Student: The target is small nuclear ribonucleoprotein E: MSGRVQKVMIPPINFIFKLLQQHTPVSIWLFEQTDIRLQGQIRGFDEFMNIVLDDAVQVDAKNNKRELGRILLKGDNITLIQAI

The starting antibody Fv, numbered sequentially along each chain, is: VH: QVQLVQSGAEVKKPGASVKVSCKASGYTFTDSLIHWVRQAPGQGLEWVGWINIKDGDTFYAQKFRGRVTMTRDTSISTAYMELSRLRSDDTAVYYCARMDLNAEILIIDYWGRGTLVTVSS VL: QAVLTQPPSVSGAPGQRVTISCTGSSSNIEAGGLVHWYQQLPGTAPKLLIYGNNFRFSGVPDRFSGSKSGTSASLAITGLQAEDEADYYCQSADKSIKERVFGGGTQLTVL

Predicted starting complex, target first:
């Protein structure tokens, strides 16, 4: 299974900080909204894993995209952070 | 320069409501959360909750759920906290404070000067 | 009822070093919670000093420093000055109640 992006369900703060510093694009999976993904770059975070996502784009199952700009994601709503 | 200017002191009777305002300047208001923190006389700091200025979403400490409402008016860069069914132990200085969503670590950085709310019969 | 425990008071002479402890639990500081420190001068609002355990906020002198280990954090002040006389609060996040929590505060007296 070579070439897979890293997936982390409950990442430690150090992992999130690394993604932030490297400006790594991420796809964020939501607890109750499995039909969409939020893509962007992590701008900031806190110890609750609340995440500010910059250049955020909502992508649905049909690959329709809606630009959201800068948004705050509550840590309780995040199931997975996937580097892409 | 970041400033948070709060409304003046209030005196209320038990059972009443109070609405405290917090006018922000010196930064992009919609790129922030406004936190509310209170301090009873001679006591420490107690976190009340926050409002996300861009979308109006809120998060309240469990102790205040059902009694606190946080709102904002982005056209005048002002956040509000309303506390209902006031009790004498709600007597405190109520601070608004900014969390900058442009920061890498989300923290409460700048505070207003506080609004004294006194609840007495 | 402060979730984070701080000594009620500490004192030191001008020029000395003092430390202020902040003891939490497995649900906050030990659970990876970041610790922030605020200074409150008499009659004023709190001001951010230290964030993210050990980063100094803008304009804070380097004689203020922070550290964290296990369930505890510490604020150190070296070269103590009269204007350092204030209340100091630690702040973190508690995972079990999902709320931001402050320590009970420490009154620093400069003798």
């Amino acid at each position: 299974m070579s070439g897979r992006v890293q997936k982390v369900m409950i990442p430690p703060i150090n992992f999130i900080f690394k993604l932030l510093q490297q400006h790594t694009p991420v796809s964020i999976w939501l607890f109750e909204q499995t039909d969409i993904r939020l893509q962007g770059q992590i701008r900031g975070f806190d110890e609750f894993m609340n995440i500010v996502l910059d250049d955020a784009v909502q992508v649905d199952a049909k690959n329709n995209k809606r630009e959201l700009g800068r948004i705050l994601l509550k840590g309780d709503n995040i199931t997975l952070i996937q580097a892409i | 320069q970041v400033q948070l200017v709060q409304s003046g002191a209030e005196v209320k009777k038990p059972g009443a409501s109070v609405k405290v305002s917090c006018k922000a300047s010196g930064y992009t208001f919609t790129d922030s959360l406004i936190h509310w923190v209170r301090q009873a006389p001679g006591q420490g700091l107690e976190w009340v909750g926050w409002i996300n200025i861009k979308d109006g979403d809120t998060f309240y400490a469990q102790k205040f759920r059902g009694r606190v409402t946080m709102t904002r008016d982005t056209s005048i860069s002002t956040a509000y906290m309303e506390l209902s069914r006031l009790r004498s132990d709600d007597t405190a200085v109520y601070y608004c404070a900014r969390m900058d969503l442009n920061a890498e670590i989300l923290i409460i950085d700048y505070w207003g000067r506080g609004t004294l709310v006194t609840v007495s019969s | 009822q402060a979730v984070l425990t701080q000594p009620p008071s500490v004192s030191g002479a001008p020029g000395q070093r003092v430390t202020i402890s902040c003891t939490g639990s497995s649900s906050n500081i030990e659970a990876g919670g970041l610790v922030h420190w605020y200074q409150q001068l008499p009659g004023t609002a709190p001001k951010l000093l230290i964030y993210g355990n050990n980063f100094r906020f803008s304009g804070v002198p380097d004689r203020f420093s922070g550290s964290k280990s296990g369930t505890s954090a510490s604020l150190a002040i070296t070269g103590l000055q009269a204007e350092d006389e204030a209340d100091y609060y630690c702040q973190s996040a508690d995972k079990s109640i999902k709320e931001r929590v402050f320590g009970g505060g420490t009154q620093l007296t400069v003798l």

Tutor: Every structure and outcome here is a computed prediction, with no binding measurements behind it.

Student: For the first trial, would you expect heavy K54D with heavy E104P to loosen this binder's hold on the target?

Tutor: No, the predicted hold is about the same. Heavy K54, in CDR-H2, hydrogen bonds to the backbone of target R70, whereas aspartate makes no lasting contact. In CDR-H3, proline does what heavy E104 does: it rests against target L20 and shares a backbone hydrogen bond with target F45. Neither contact appears to need glutamate's charge. The starting design remains the baseline.

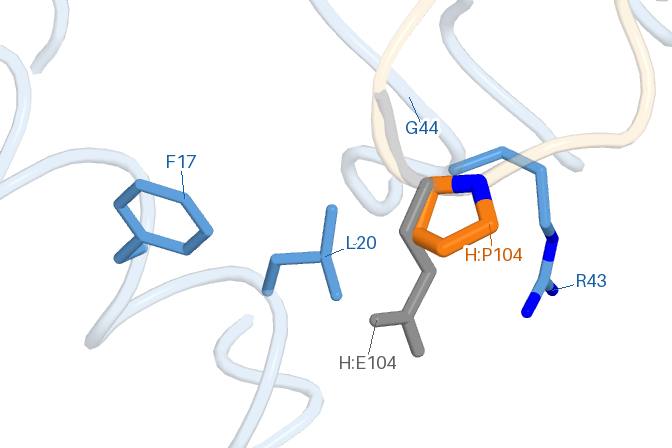
Heavy E104P is shown with target F17, L20, R43 and G44, with the old side chain gray, the new one orange and target residues blue. Only one of the repeated predictions is pictured each time, with dashes for its possible hydrogen bonds; only those that persist from model to model count as bonds in the text.

Student: Is binding preserved, improved or reduced following light R100Y?

Tutor: Reduced, in the prediction. Light R100, in CDR-L3, forms a salt bridge with target D46 and lies against target F48. The tyrosine variant has no reliably placed complex, so its contacts are unknown. A plausible cost is the removal of a positive charge beside an acidic part of the target. The baseline keeps arginine.

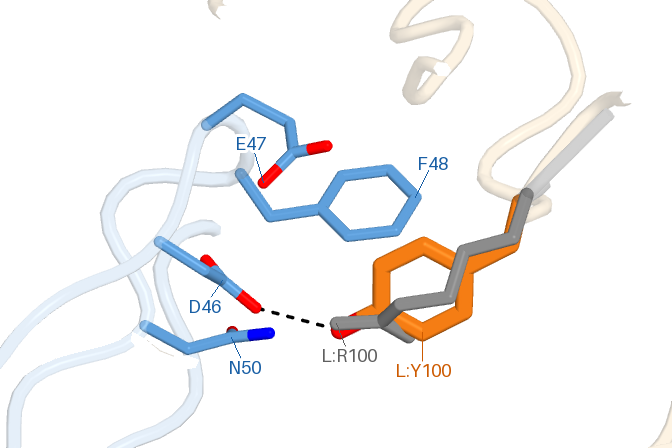
Light R100Y is shown with target D46, E47, F48 and N50.

Student: Hypothetically, would light K98Y with light R100F make this binder worse or better?

Tutor: Far worse at binding, by the prediction. In the baseline, these CDR-L3 residues form two salt bridges, light K98 with target D76 and light R100 with target D46. Neutral aromatic rings can supply neither, which may explain the drop. The variant's placement is uncertain, though, and the cost cannot be divided between the substitutions. Neither is kept.

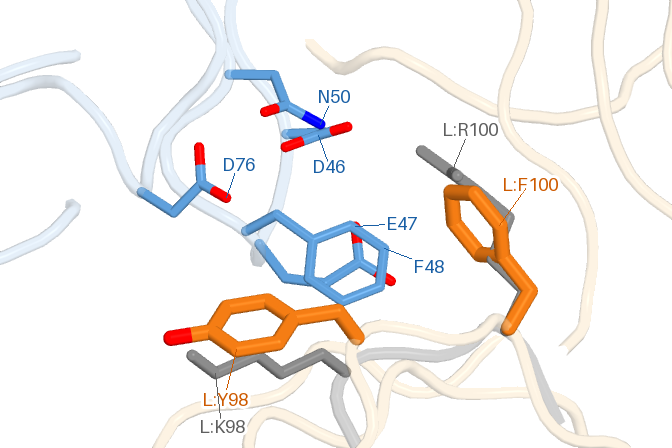
Light K98Y and R100F appear beside target D46, E47, F48, N50 and D76.

Student: In the model, does heavy L106D with light E99S tighten or loosen the complex?

Tutor: It loosens the modelled complex greatly. Heavy L106, in CDR-H3, nestles against target G44, F45 and V52 and makes a backbone hydrogen bond with that F45. Light E99, in CDR-L3, only grazes target F48. No dependable arrangement emerges for the variant. Burying a charge in place of leucine is a likely problem, although this pair does not isolate it. The baseline stands.

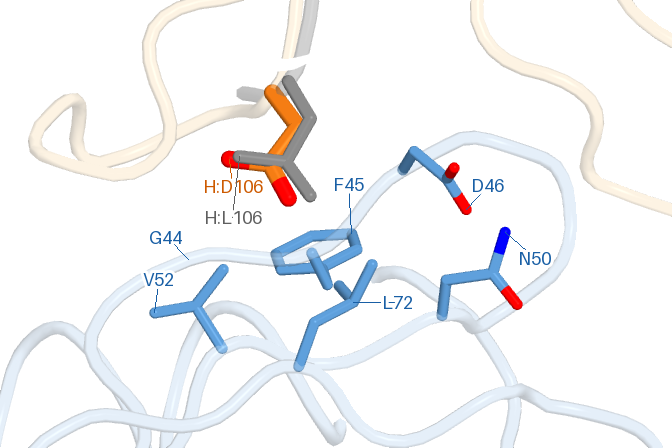
Heavy L106D is drawn among target G44, F45, D46, N50, V52 and L72.

Student: Is the variant with heavy E104P and light F57H expected to keep, gain or lose binding?

Tutor: Likely to keep it. Proline again retains the contacts with target L20 and F45. Light position 57, in CDR-L2, has no consistent contact with the target as either phenylalanine or histidine. Elsewhere, heavy D31 gains a salt bridge with target R70, without evident benefit. Neither substitution carries forward.

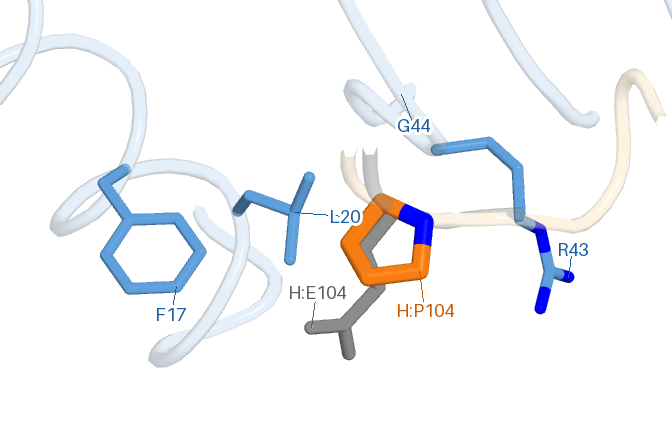
Heavy E104P appears with target F17, L20, R43 and G44.

Student: Would you expect heavy K54G to loosen the hold?

Tutor: No, the computed hold is essentially unchanged. Glycine gives up the hydrogen bond to the backbone of target R70, while heavy D31 again pairs with that arginine. With both aspartate and glycine tolerated, the lysine seems dispensable. The baseline stays as it is.

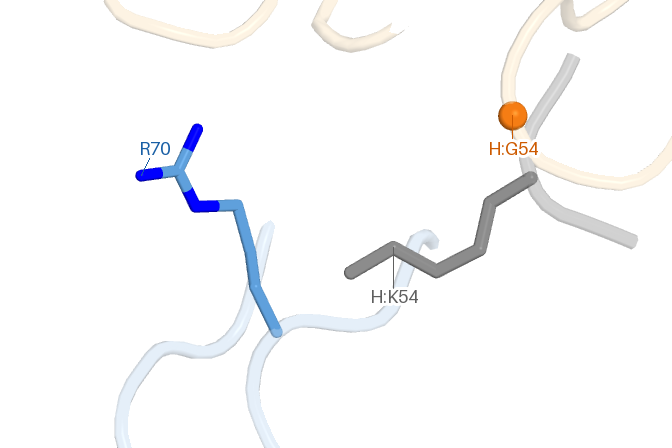
Heavy K54G is shown near target R70.

Student: Is binding preserved, improved or reduced with light E99Q?

Tutor: Preserved, according to the model. Glutamine has nearly the shape of glutamate without the charge, and both merely brush target F48. That charge seems to matter little here, which fits the suspicion that heavy L106D drives the loss when paired with light E99S. The substitution is not adopted.

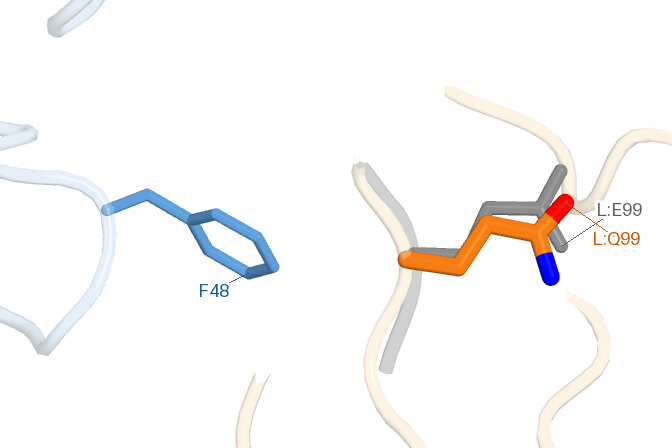
Light E99Q is shown near target F48.

Student: Would heavy N102G make this binder worse or better at binding?

Tutor: Better, in the prediction. Heavy N102, in CDR-H3, hydrogen bonds to target R70, while glycine instead uses its backbone to bond to target R43. Heavy D31 gains the salt bridge with target R70, and heavy L106 loses contact with target G44. Glycine's flexibility may help the loop settle in this particular design. Heavy N102G joins the baseline.

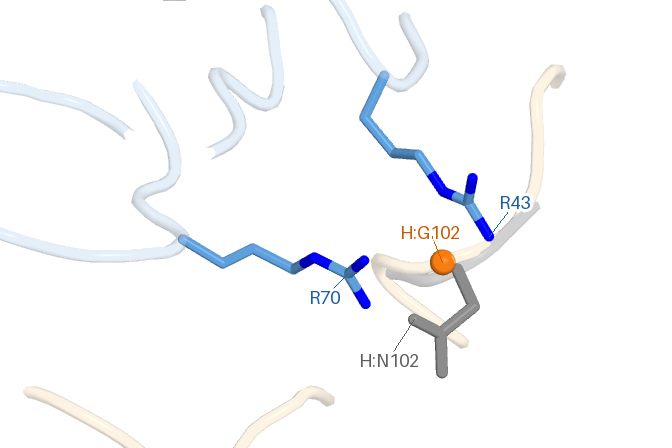
Heavy N102G is drawn with target R43 and R70.

Student: On this baseline, does light R100Y tighten or loosen the modelled complex?

Tutor: It loosens the modelled complex sharply. Tyrosine still lies against target F48, but offers target D46 a hydrogen bond in place of arginine's salt bridge. Since the ring finds room, the likelier trouble is that the acidic site loses its positive partner. Arginine stays.

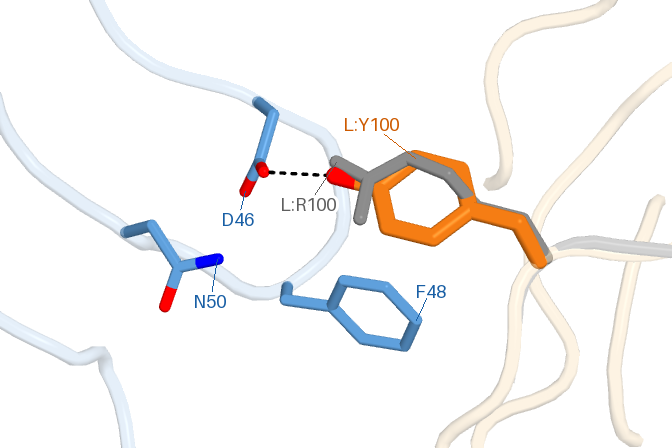
Light R100Y appears with target D46, F48 and N50.

Student: Is the light K98M variant expected to keep, gain or lose binding?

Tutor: Likely to keep it. The salt bridge from light K98 to target D76 disappears, and methionine leans on target F48 instead. The nonpolar contact may compensate, or the bridge may contribute little to begin with. Either way, this position does not seem to require a charge. The baseline is unchanged.

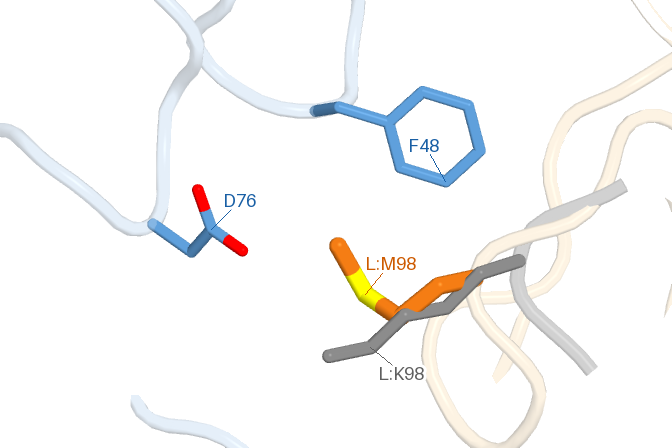
Light K98M is shown with target F48 and D76.

Student: Would you expect heavy L101D to loosen the hold?

Tutor: Yes, the predicted hold loosens. Heavy L101, in CDR-H3, covers target V52 and L72. Aspartate abandons them for a salt bridge with target R70, which loses its links to heavy D31 and K54. Other contacts appear: heavy W50 with target L72, the heavy T58 backbone with target K74, and heavy L106 with target G44. These gains apparently fail to offset the lost hydrophobic cover and displaced bonds, so leucine stays.

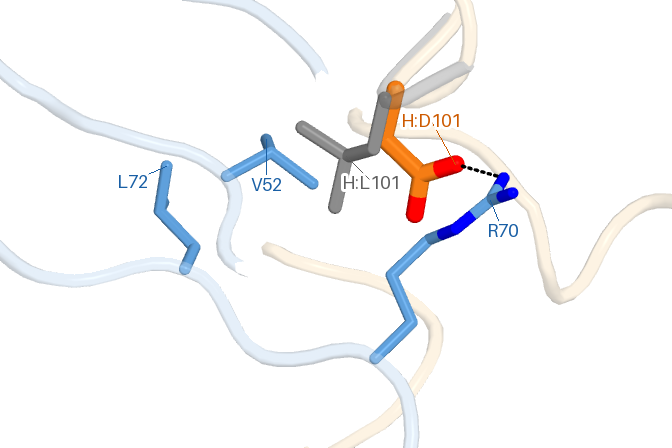
Heavy L101D is drawn beside target V52, R70 and L72.

Student: Is binding preserved, improved or reduced following light K98R with light R100H?

Tutor: Reduced, as computed. Light R98 keeps the salt bridge with target D76 and also presses against it. Light H100 still touches target F48 but loses the bridge to target D46. Histidine is shorter than arginine and mostly neutral, so the result again suggests that target D46 needs a nearby charge, though the substitutions are not separated. Neither is kept.

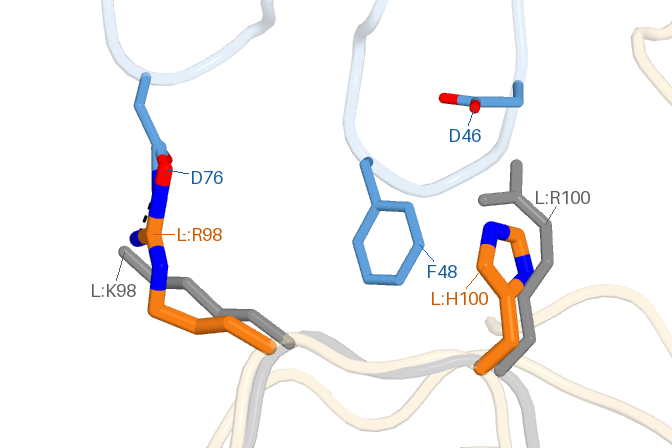
Light K98R and R100H appear with target D46, F48 and D76.

Student: Hypothetically, would heavy M99K with light R100Y make binding worse or better?

Tutor: Better, the model predicts. Heavy M99, in CDR-H3, has no stable target contact, but lysine there forms salt bridges with target D46 and E47. Light Y100 gives up arginine's bridge, hydrogen bonds to target D46 and N50, and fits against target D46, E47 and F48. In addition, heavy W50 meets target L72, heavy F59 meets target F48, and the heavy T58 backbone bonds to target K74.

Light R100Y alone does much harm on this same baseline, so heavy M99K is what reverses the result. Lysine probably supplies the missing charge from the other chain, leaving tyrosine to add its own contacts. Both substitutions enter the baseline.

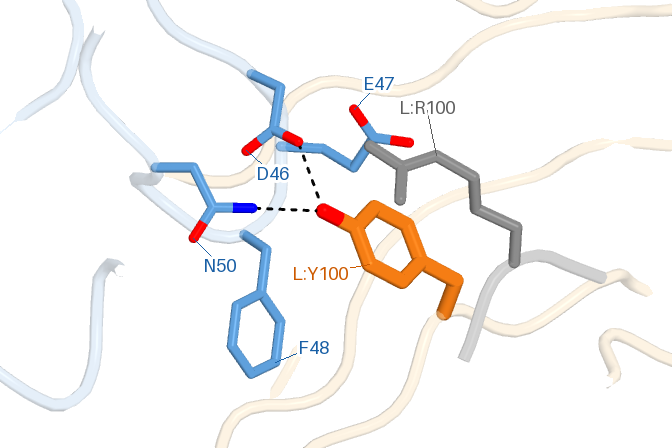
Light R100Y is drawn with target D46, E47, F48 and N50.

Student: In the model, does heavy L106I with light S92F tighten or loosen the complex?

Tutor: It loosens the predicted complex severely. Heavy L106 now fits against target G44, F45, D46 and V52, while light S92, in CDR-L3, scarcely reaches target E47. The variant cannot be positioned with confidence. Isoleucine branches closer to the backbone and could disturb the hydrogen bond with target F45, or the bulky phenylalanine could crowd its neighbours. Either or both may be responsible, and neither carries forward.

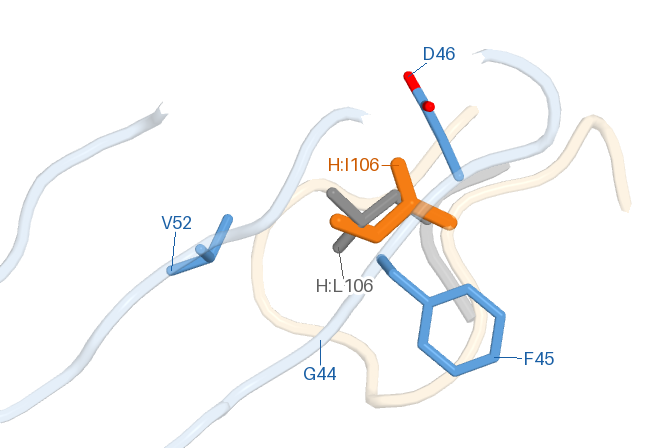
Heavy L106I is shown among target G44, F45, D46 and V52.

Student: Is the variant with heavy G102N and light E99A expected to keep, gain or lose binding?

Tutor: Likely to gain binding. The restored heavy N102 keeps glycine's backbone bond to target R43 and adds a hydrogen bond to target R70, so the former does not require glycine. Light A99, like glutamate, only skims target F48. Nearby, light K95 now rests on target F48, bonds to its backbone and forms a salt bridge with target D76, while heavy W50 leaves target L72. Removing the glutamate may free that lysine, but neither substitution can take sole credit. Both are kept.

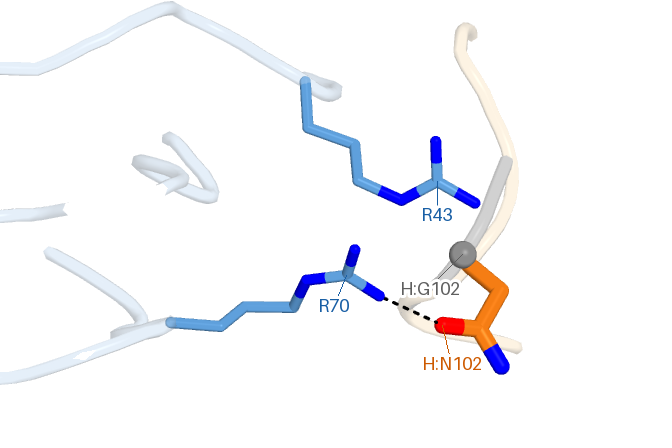
Heavy G102N appears with target R43 and R70.

Student: Which design is best overall?

Tutor: This latest baseline, which has a confidently modelled interface and is predicted to bind far better than the start. It carries heavy M99K, light E99A and light R100Y, with heavy position 102 back at asparagine: VH: QVQLVQSGAEVKKPGASVKVSCKASGYTFTDSLIHWVRQAPGQGLEWVGWINIKDGDTFYAQKFRGRVTMTRDTSISTAYMELSRLRSDDTAVYYCARKDLNAEILIIDYWGRGTLVTVSS VL: QAVLTQPPSVSGAPGQRVTISCTGSSSNIEAGGLVHWYQQLPGTAPKLLIYGNNFRFSGVPDRFSGSKSGTSASLAITGLQAEDEADYYCQSADKSIKAYVFGGGTQLTVL

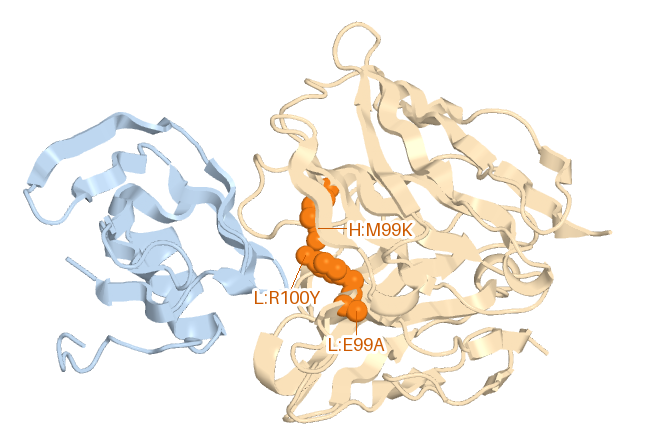
The whole final complex is shown with the target pale blue, the binder pale orange and side chains that differ from the start as orange spheres.

Student: What does this target want from a binder?

Tutor: The predictions favor a positive charge beside target D46 and E47, best supplied here by heavy K99 with light Y100 alongside, while light H36 and Q91 hydrogen bond to target E47. They also favor leucines at heavy 101 and 106 over the nonpolar patch around target V52, with backbone bonds from heavy 104 and 106 to target F45. Around this core, heavy F59 and light A93 and K95 meet target F48, heavy W50 and D57 hold target K74, and heavy N102 links target R43 and R70.

Heavy 54 and 104 and light 57, 98 and 99 tolerate some change. The predictions disfavor removing the charge at light 100 without a replacement, putting aspartate in place of those leucines, and combining heavy L106I with light S92F. They also favor judging substitutions in context, since the same tyrosine is costly alone and part of the best design once a lysine stands nearby.